Nanobody mutations at the surface of a DUF1330 protein

The target is a DUF1330 domain-containing protein from the Terrabacteria group.

Target sequence: MRPIQPGAGNRADLADLGDRAPVGFGKRPDSFHSDAVFLKAPLTAAKAMQVVRLRDGVDRAWPGTGVVYFERLSAERTRSKMSAIVGTPEYQRMTIRSWSTTTKLLALLDEG

Starting nanobody, numbered sequentially like the target: EVQLVESGGGLVQAGGSLRLSCVASGITISRYYMAWYRQPPGNERDWVATISRRTTFYADSVKGRFTVSRDNAKNTLYLQMNSLEPEDTATYYCWDIPNNIWGQGTLVTVSS

Predicted structure:
């Protein structure tokens, strides 16, 4: 089996992502927009956490292995600071995918 | 109801040590990501450290000097701070990220 980097859609990486997600992450899609921010080496979760910006009461973030889990309150989306990462050098090593897309990919792989 | 109460702050000379505590009630901290943030005077809250079920994450400025840990029997999160510098002066908060609950904070002042 070839090693696959996080963010490449590998089934093992996706399953581990879900198992290690923060409790409750992605479980309230009517209220929160949830994203996985996949990190390409050498960018670490610790460094990514230092460059993400959070609007109190709107944004939440958690570090993970090769990923940052990010949630924003849907009703306050325009106040979110998530877009601030676009101006950073670290953004070139980030791939942002919605959690709904990520979990759909995992469900399809399990079926097939 | 969920409550987080920080303690252990105070005035300390540069090079000194402090241990902060965050006692949680209404949640079981062993199941959650828990984090420490700090807010220097006149600034936004900065991420300091996160503990998950399997690992810990640290901001670059504190790595090697600070250690996050928890005591599940006491439902308490700790931050051991060694080799303190004046730049560590801030109000330190623990955070239950899924419920968006912050503690009231504990002030650490590091004098030169």
């Amino acid at each position: 089996m070839r090693p696959i980097q996080p963010g490449a859609g590998n089934r093992a990486d996706l399953a581990d992502l879900g198992d290690r997600a923060p409790v409750g992450f992605g479980k309230r899609p009517d209220s929160f927009h949830s994203d996985a921010v996949f990190l390409k080496a050498p960018l670490t979760a610790a460094k990514a956490m230092q460059v993400v910006r959070l609007r109190d009461g709107v944004d939440r973030a958690w570090p993970g292995t090769g990923v940052v889990y990010f949630e924003r309150l849907s009703a306050e989306r325009t106040r979110s600071k998530m877009s601030a990462i676009v101006g950073t050098p670290e953004y070139q090593r980030m791939t942002i995918r919605s959690w709904s897309t990520t979990t759909k990919l995992l469900a399809l792989l399990d079926e097939g | 109801e969920v409550q987080l109460v920080e303690s252990g702050g105070g005035l300390v000379q540069a090079g000194g040590s402090l241990r902060l505590s965050c006692v949680a009630s209404g949640i079981t901290i062993s199941r959650y990501y828990m984090a420490w943030y700090r807010q220097p005077p006149g600034n936004e809250r900065d991420w300091v450290a996160t503990i998950s079920r399997r690992t810990t994450f640290y901001a670059d400025s504190v790595k090697g000097r600070f250690t996050v840990s928890r005591d599940n029997a006491k439902n308490t999160l700790y931050l051991q701070m060694n080799s303190l510098e004046p730049e560590d002066t801030a109000t330190y908060y623990c955070w239950d990220i899924p419920n968006n609950i912050w503690g009231q904070g504990t002030l650490v002042t590091v004098s030169s």

Every structure and outcome here reflects a computer's prediction of the interface, and none comes from a laboratory measurement.

In step one, with the starting nanobody as the baseline, Y32H/Y33G comes out far behind in the prediction. Both tyrosines belong to the binder's CDR1 loop. Y32 rests on the target's V23, while Y33 lies against P22 and W62 and hydrogen-bonds to the backbone of R20. The variant has no reliable pose. Lost surface and a more flexible loop may contribute, but we cannot separate the two mutations.

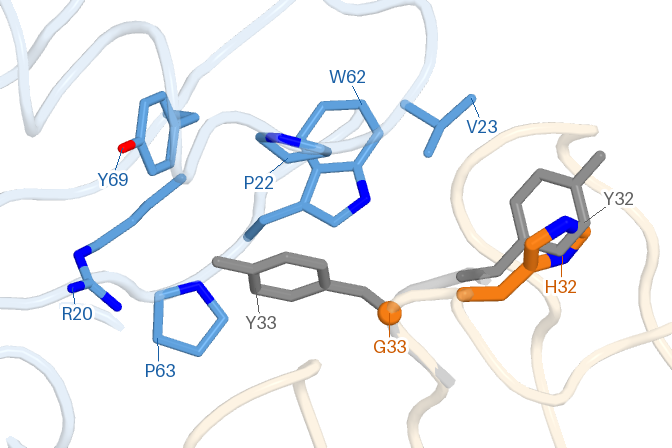
Y32H/Y33G laid onto the baseline pose near the target's R20, P22, V23 and W62, with old side chains gray, new ones orange and target residues blue. These views use one predicted model apiece and draw its polar contacts as dashes; the text follows the consensus of the predictions, so the two can differ.

Step two, T50W, scores far below the baseline. This CDR2 threonine sits against the target's P63, and with tryptophan there the model cannot place the binder confidently. The large double ring probably needs more room than this spot offers.

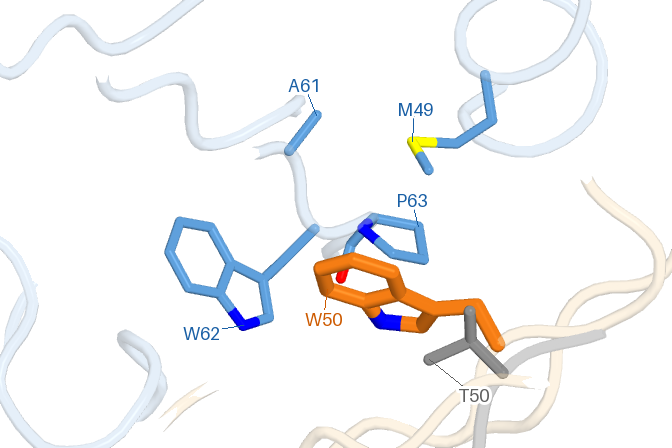
T50W overlaid on the baseline pose, with the target's M49, W62 and P63.

Step three is F57L, which is predicted to bind much more weakly. F57, also in CDR2, covers the target's A45, P63 and G64. Leucine is hydrophobic too, yet no dependable pose remains. Small residues and exposed backbone suit a broad, flat ring, so shape likely matters here as well as hydrophobicity.

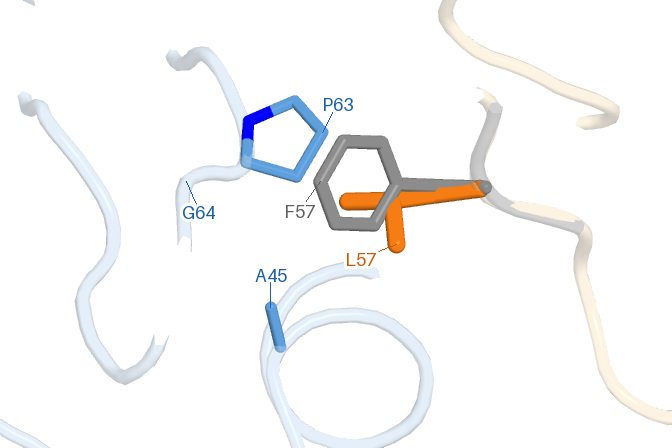
F57L on the baseline pose beside the target's A45, P63 and G64.

In step four, R54K/F57T falls far behind and leaves the placement uncertain. The binder's R54, in CDR2, lies close to the target's R20, and lysine preserves that meeting of positive charges. Threonine removes the ring at 57, which could be enough to explain the result, given step three.

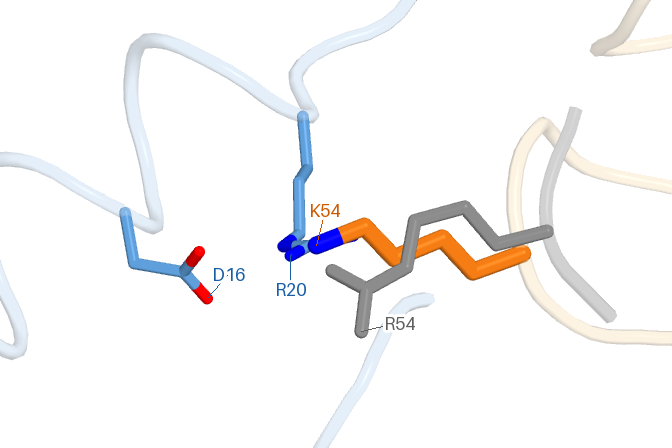
R54K laid onto the baseline pose near the target's D16 and R20.

Step five, Y33K/A59G/I97T, also scores far below the baseline, with no settled pose. Lysine brings a positive charge to the site beside the target's R20. Glycine removes the CDR2 methyl group that touches the target's Q50. Threonine puts a smaller, polar group in CDR3, where I97 leans on the target's R60 and W62. Any of these could be costly.

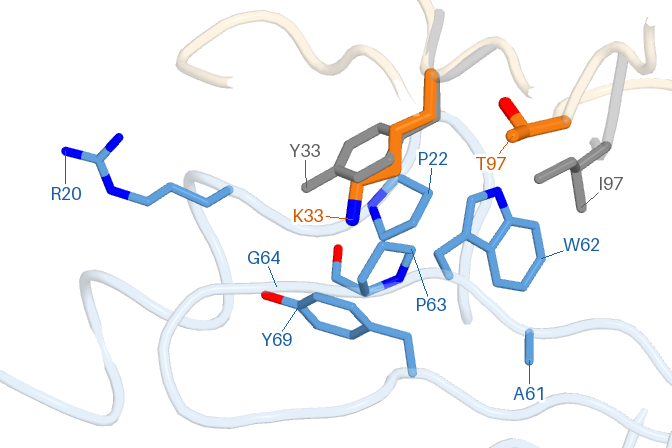
Y33K and I97T overlaid on the baseline pose, with the target's R20, P22, A61 and W62.

Step six, Y33R, is predicted to bind far more weakly. The tyrosine's contacts with the target's R20, P22 and W62 give way to an unresolved interface. Since this mutation comes alone, we can infer that a long, positive side chain suits the site poorly, perhaps because R20 is positive too.

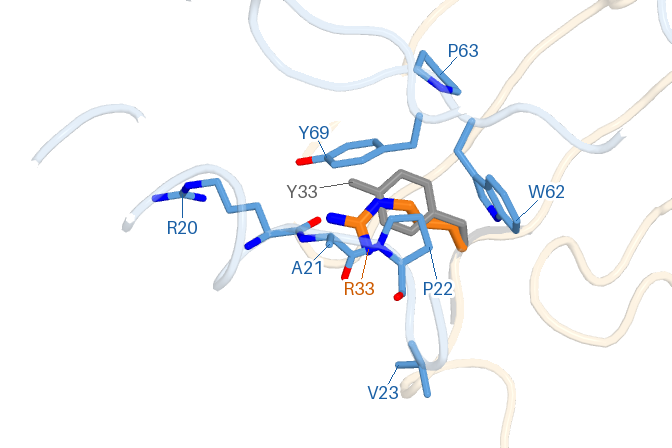
Y33R on the baseline pose among the target's R20, P22, V23 and W62.

For step seven, Y33I/R54Y/P98R comes out a long way behind. It removes the like charge facing the target's R20, but also puts a branched side chain at 33 and an arginine at CDR3 position 98, whose backbone hydrogen-bonds to the target's R60. That may simply move the repulsion elsewhere. Without a trustworthy pose, the cause stays open.

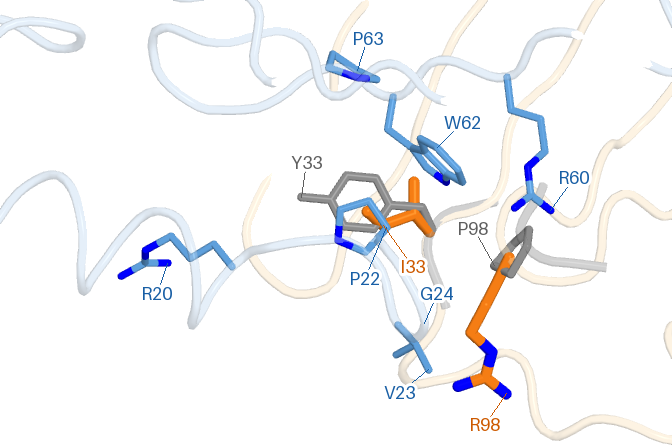
Y33I and P98R laid onto the baseline pose near the target's R20, P22, R60 and W62.

Step eight, T50N/N99P, scores far below the baseline, and again the binder finds no clear position. Asparagine lacks the threonine methyl group that may help position 50 fit against the target's P63. The binder's N99 only grazes the target's R60, but a second consecutive proline could reshape CDR3.

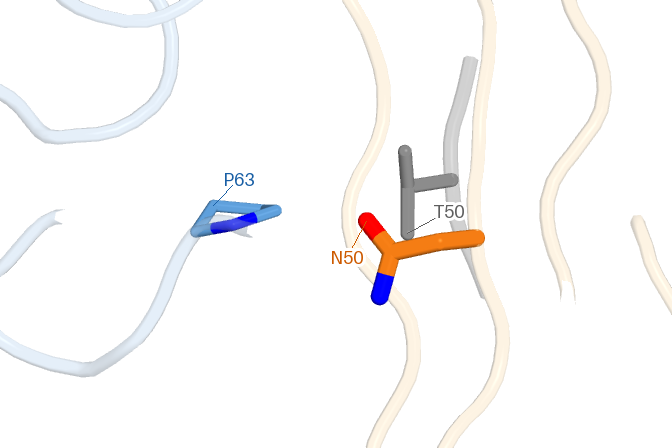
T50N beside the target's P63.

In step nine, R31K/Y32F/F57I is predicted to bind much more weakly and gives no credible pose. The CDR1 mutations are conservative ones beside the target's V23, which R31 brushes and Y32 rests on. Isoleucine takes the ring away from the target's A45, P63 and G64, making it the likeliest suspect, though it is not isolated.

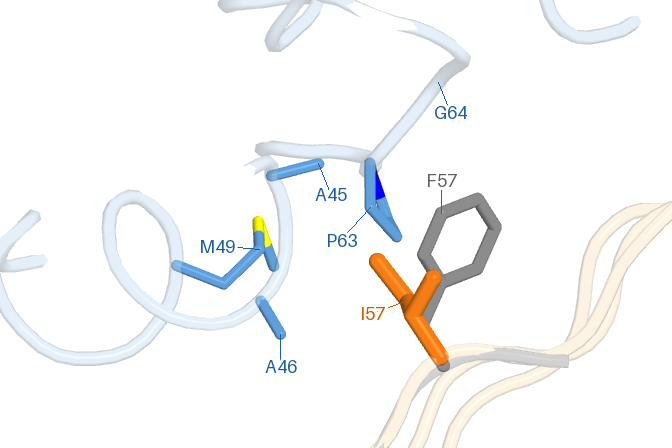
F57I overlaid on the baseline pose, with the target's A45, P63 and G64.

Step ten, F57V, lands far behind, with the docking uncertain. Valine is probably too short to span the target's A45, P63 and G64 as phenylalanine does. Leucine and valine have now each fallen short on their own, which strengthens the case for a ring.

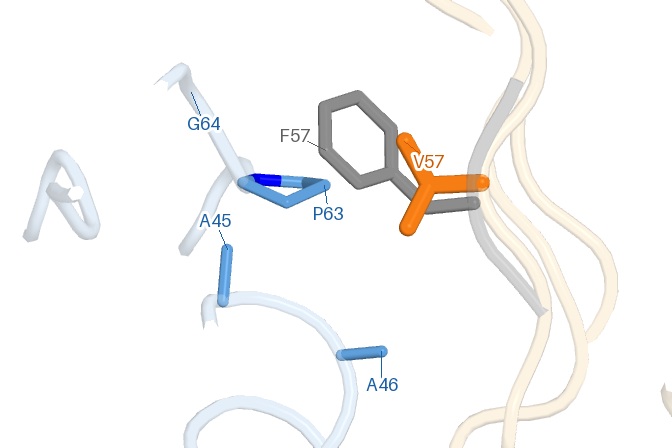
F57V near the target's A45, A46, P63 and G64.

Step eleven is T50M, and it scores far below the baseline. Methionine is flexible and nonpolar, yet the contact with the target's P63 does not carry over into a convincing pose. The site seems to prefer threonine's compact, branched shape.

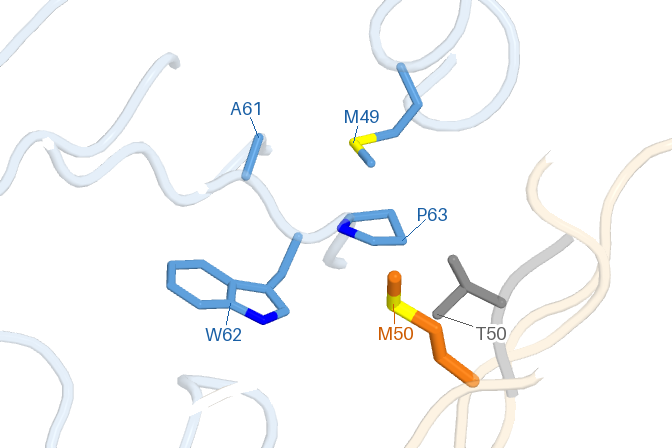
T50M with the target's M49, A61, W62 and P63.

Step twelve, P98Y, comes out far ahead in the prediction. Proline offered only a backbone hydrogen bond to the target's R60. Tyrosine keeps that bond, settles against the target's G24 and R28, and adds a backbone hydrogen bond to R28. An aromatic ring is well suited to lying along a glycine and an arginine, and the added surface plausibly explains the gain. Although the binder's R45 loses its salt bridge to the target's D56, this design becomes the baseline.

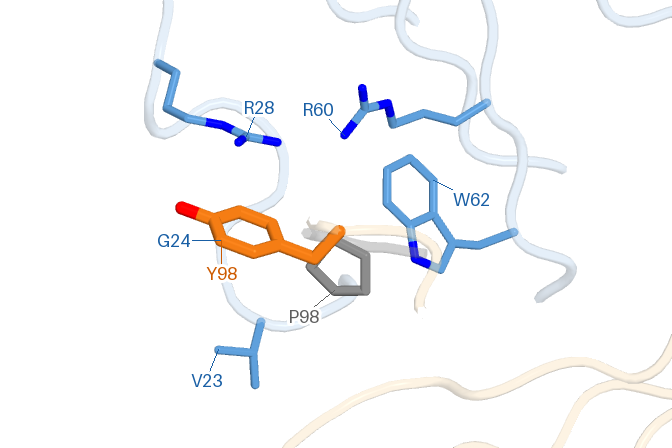
P98Y among the target's V23, G24, R28 and R60.

In step thirteen, T50Y/Y98Q scores far below this new baseline. Y50 reaches the target's W62 as well as P63. Q98 keeps the backbone bond to R60 and bonds to the backbone of V23, but gives up G24 and R28. Elsewhere, the binder's Y33 gains contact with the target's V23, and its D46 pairs with the target's R53. These additions apparently cannot make up for losing the ring at 98, enlarging position 50, or both.

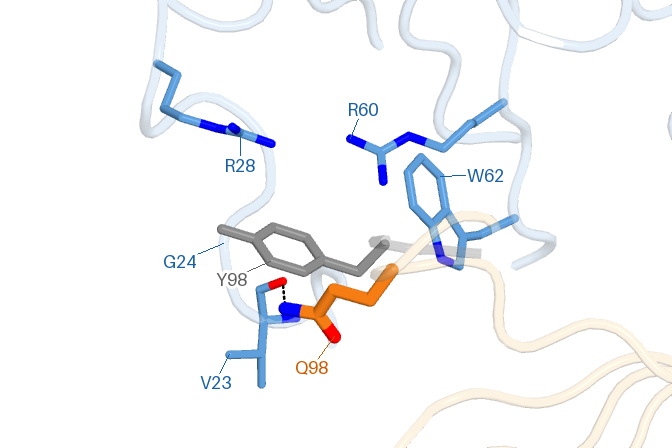
Y98Q near the target's V23, G24, R28 and R60.

Step fourteen, Y33F/Y98R/N100H, is predicted to bind far more weakly. F33 still lies on the target's P22 and W62, but has no hydroxyl for the bond to R20. R98 retains only the backbone bond to R60 and carries positive charge toward two target arginines. H100, in CDR3, gains contact with the target's G57 and V58, and the salt bridge from the binder's R45 returns, while its I97 slips off the target's R60. As in the previous step, losing Y98 is a plausible cause.

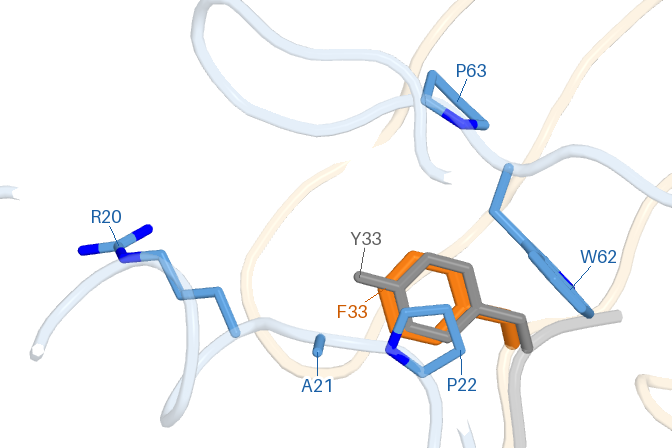
Y33F beside the target's R20, P22 and W62.

Step fifteen, R53D/T55E, comes out ahead. Neither CDR2 position had a lasting contact with the target. D53 still has none, while E55 hydrogen-bonds to the target's T65. Together they make the loop more negative, which may suit the neighborhood of the target's R20. We cannot divide the credit, and both mutations enter the baseline.

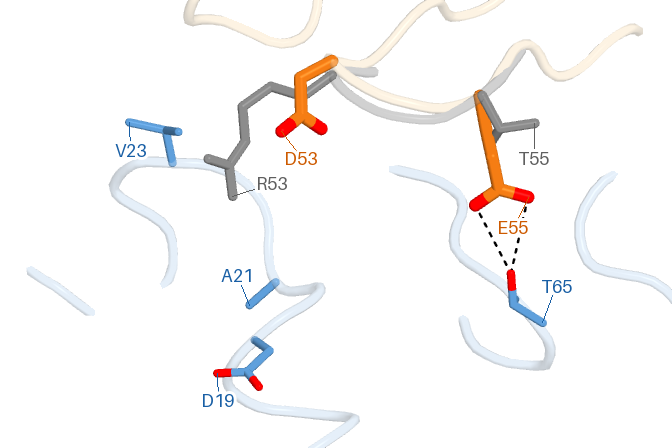
R53D/T55E with the target's D19, A21, V23 and T65.

Step sixteen, Y58V/I97P/N100G, is predicted to bind more tightly. V58, in CDR2, skims the target's A46 just as tyrosine did. P97 keeps the backbone bond to the target's R60 and the contact with W62, though positions 97 and 100 both rest less on R60. In the framework, the binder's R45 gains a backbone hydrogen bond to the target's R53, and its D46 forms a salt bridge with the same arginine. The binder's E55 lets go of T65, and its D60 no longer rests on Q50. Proline and glycine may favor a useful CDR3 shape, but the local contacts do not explain the gain. All three mutations carry forward.

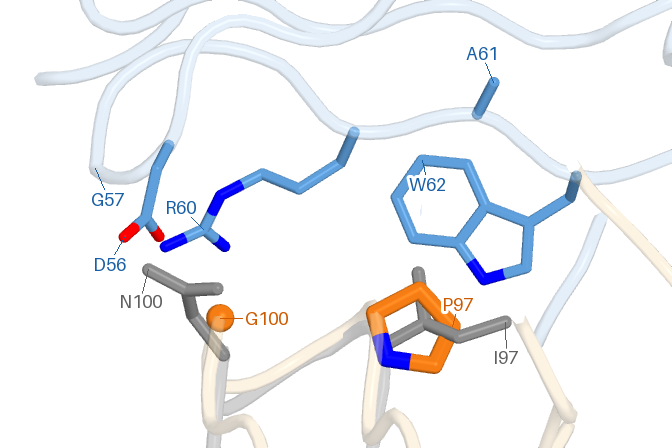
I97P and N100G near the target's D56, G57, R60 and W62.

In step seventeen, Y33M/W95Y/P97G scores about level with the baseline, which stays in place. M33 touches the target's P22 and W62 as tyrosine does, and by this point Y33 has no bond to R20 to lose. In CDR3, Y95 only brushes the target's L54 and R60, where tryptophan sat firmly, and G97 loses the backbone bond to R60 and most contact with W62. A new salt bridge from the binder's E55 to the target's R20 may compensate.

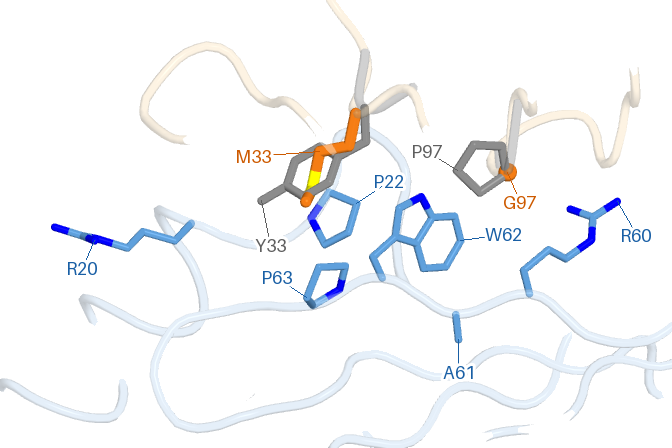
Y33M and P97G with the target's R20, P22, R60 and W62.

Step eighteen, Y33N, leaves the predicted binding essentially unchanged and is not adopted. Asparagine still meets the target's P22 and W62, while the binder's A59 loses contact with the target's Q50. So position 33 does not need a ring in this baseline, perhaps because the remodeled CDR3 provides enough support.

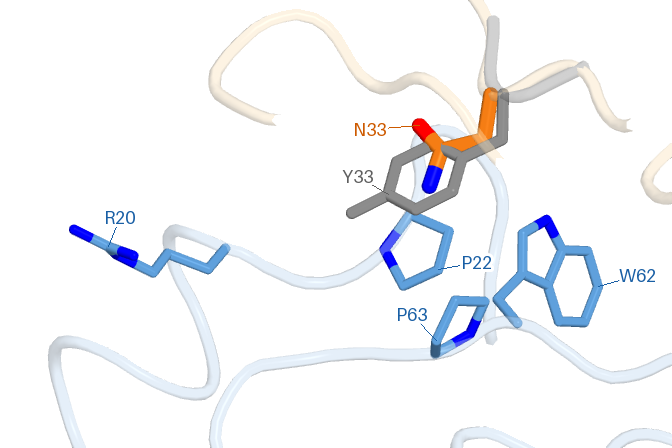
Y33N beside the target's R20, P22, W62 and P63.

The best design overall comes from step sixteen and carries R53D/T55E/Y58V/I97P/P98Y/N100G. It scores far above the starting nanobody, with a confidently predicted interface.

Final sequence: EVQLVESGGGLVQAGGSLRLSCVASGITISRYYMAWYRQPPGNERDWVATISDRETFVADSVKGRFTVSRDNAKNTLYLQMNSLEPEDTATYYCWDPYNGIWGQGTLVTVSS

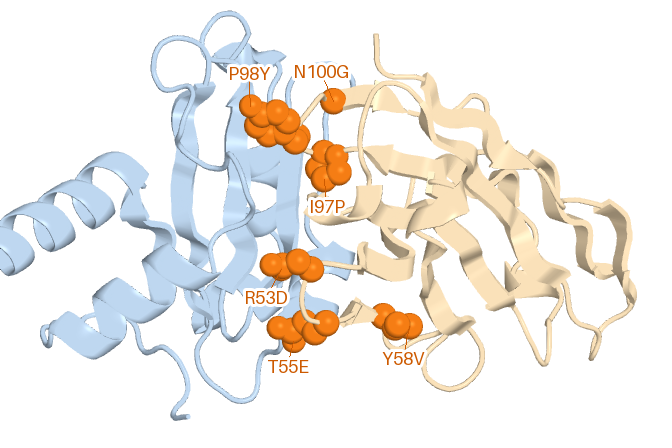
The final complex, with the target pale blue, the binder pale orange and the side chains that differ from the start as orange spheres.

So what does this target want from a binder? The predictions favor aromatic rings at two places: Y98 against the target's G24 and R28, and F57 across its A45, P63 and G64. They favor a compact threonine at 50, beside the target's P63, and a CDR3 whose backbone at 97 and 98 hydrogen-bonds to the target's R60. A more negative CDR2 also fares well, although that evidence comes from a pair of mutations.

Around these positions, the binder's Y32 covers the target's V23, its Y37 and W95 meet L54, and its W47 lies on A46 and M49. The framework adds salt bridges from the binder's E44 and D46 to the target's K81 and R53, and a hydrogen bond from its W102 to the target's D56. None of these binder residues is mutated alone, so their individual worth is unknown.

The predictions argue against smaller, nonaromatic side chains at 57, longer ones at 50, and giving up the tyrosine at 98. Position 33, against the target's P22 and W62, tolerates neutral methionine or asparagine in the final background, whereas positive charge there fares badly in the starting one. Extra contacts are not enough in themselves: what the predictions favor is a side chain whose shape and charge fit the patch of target beneath it.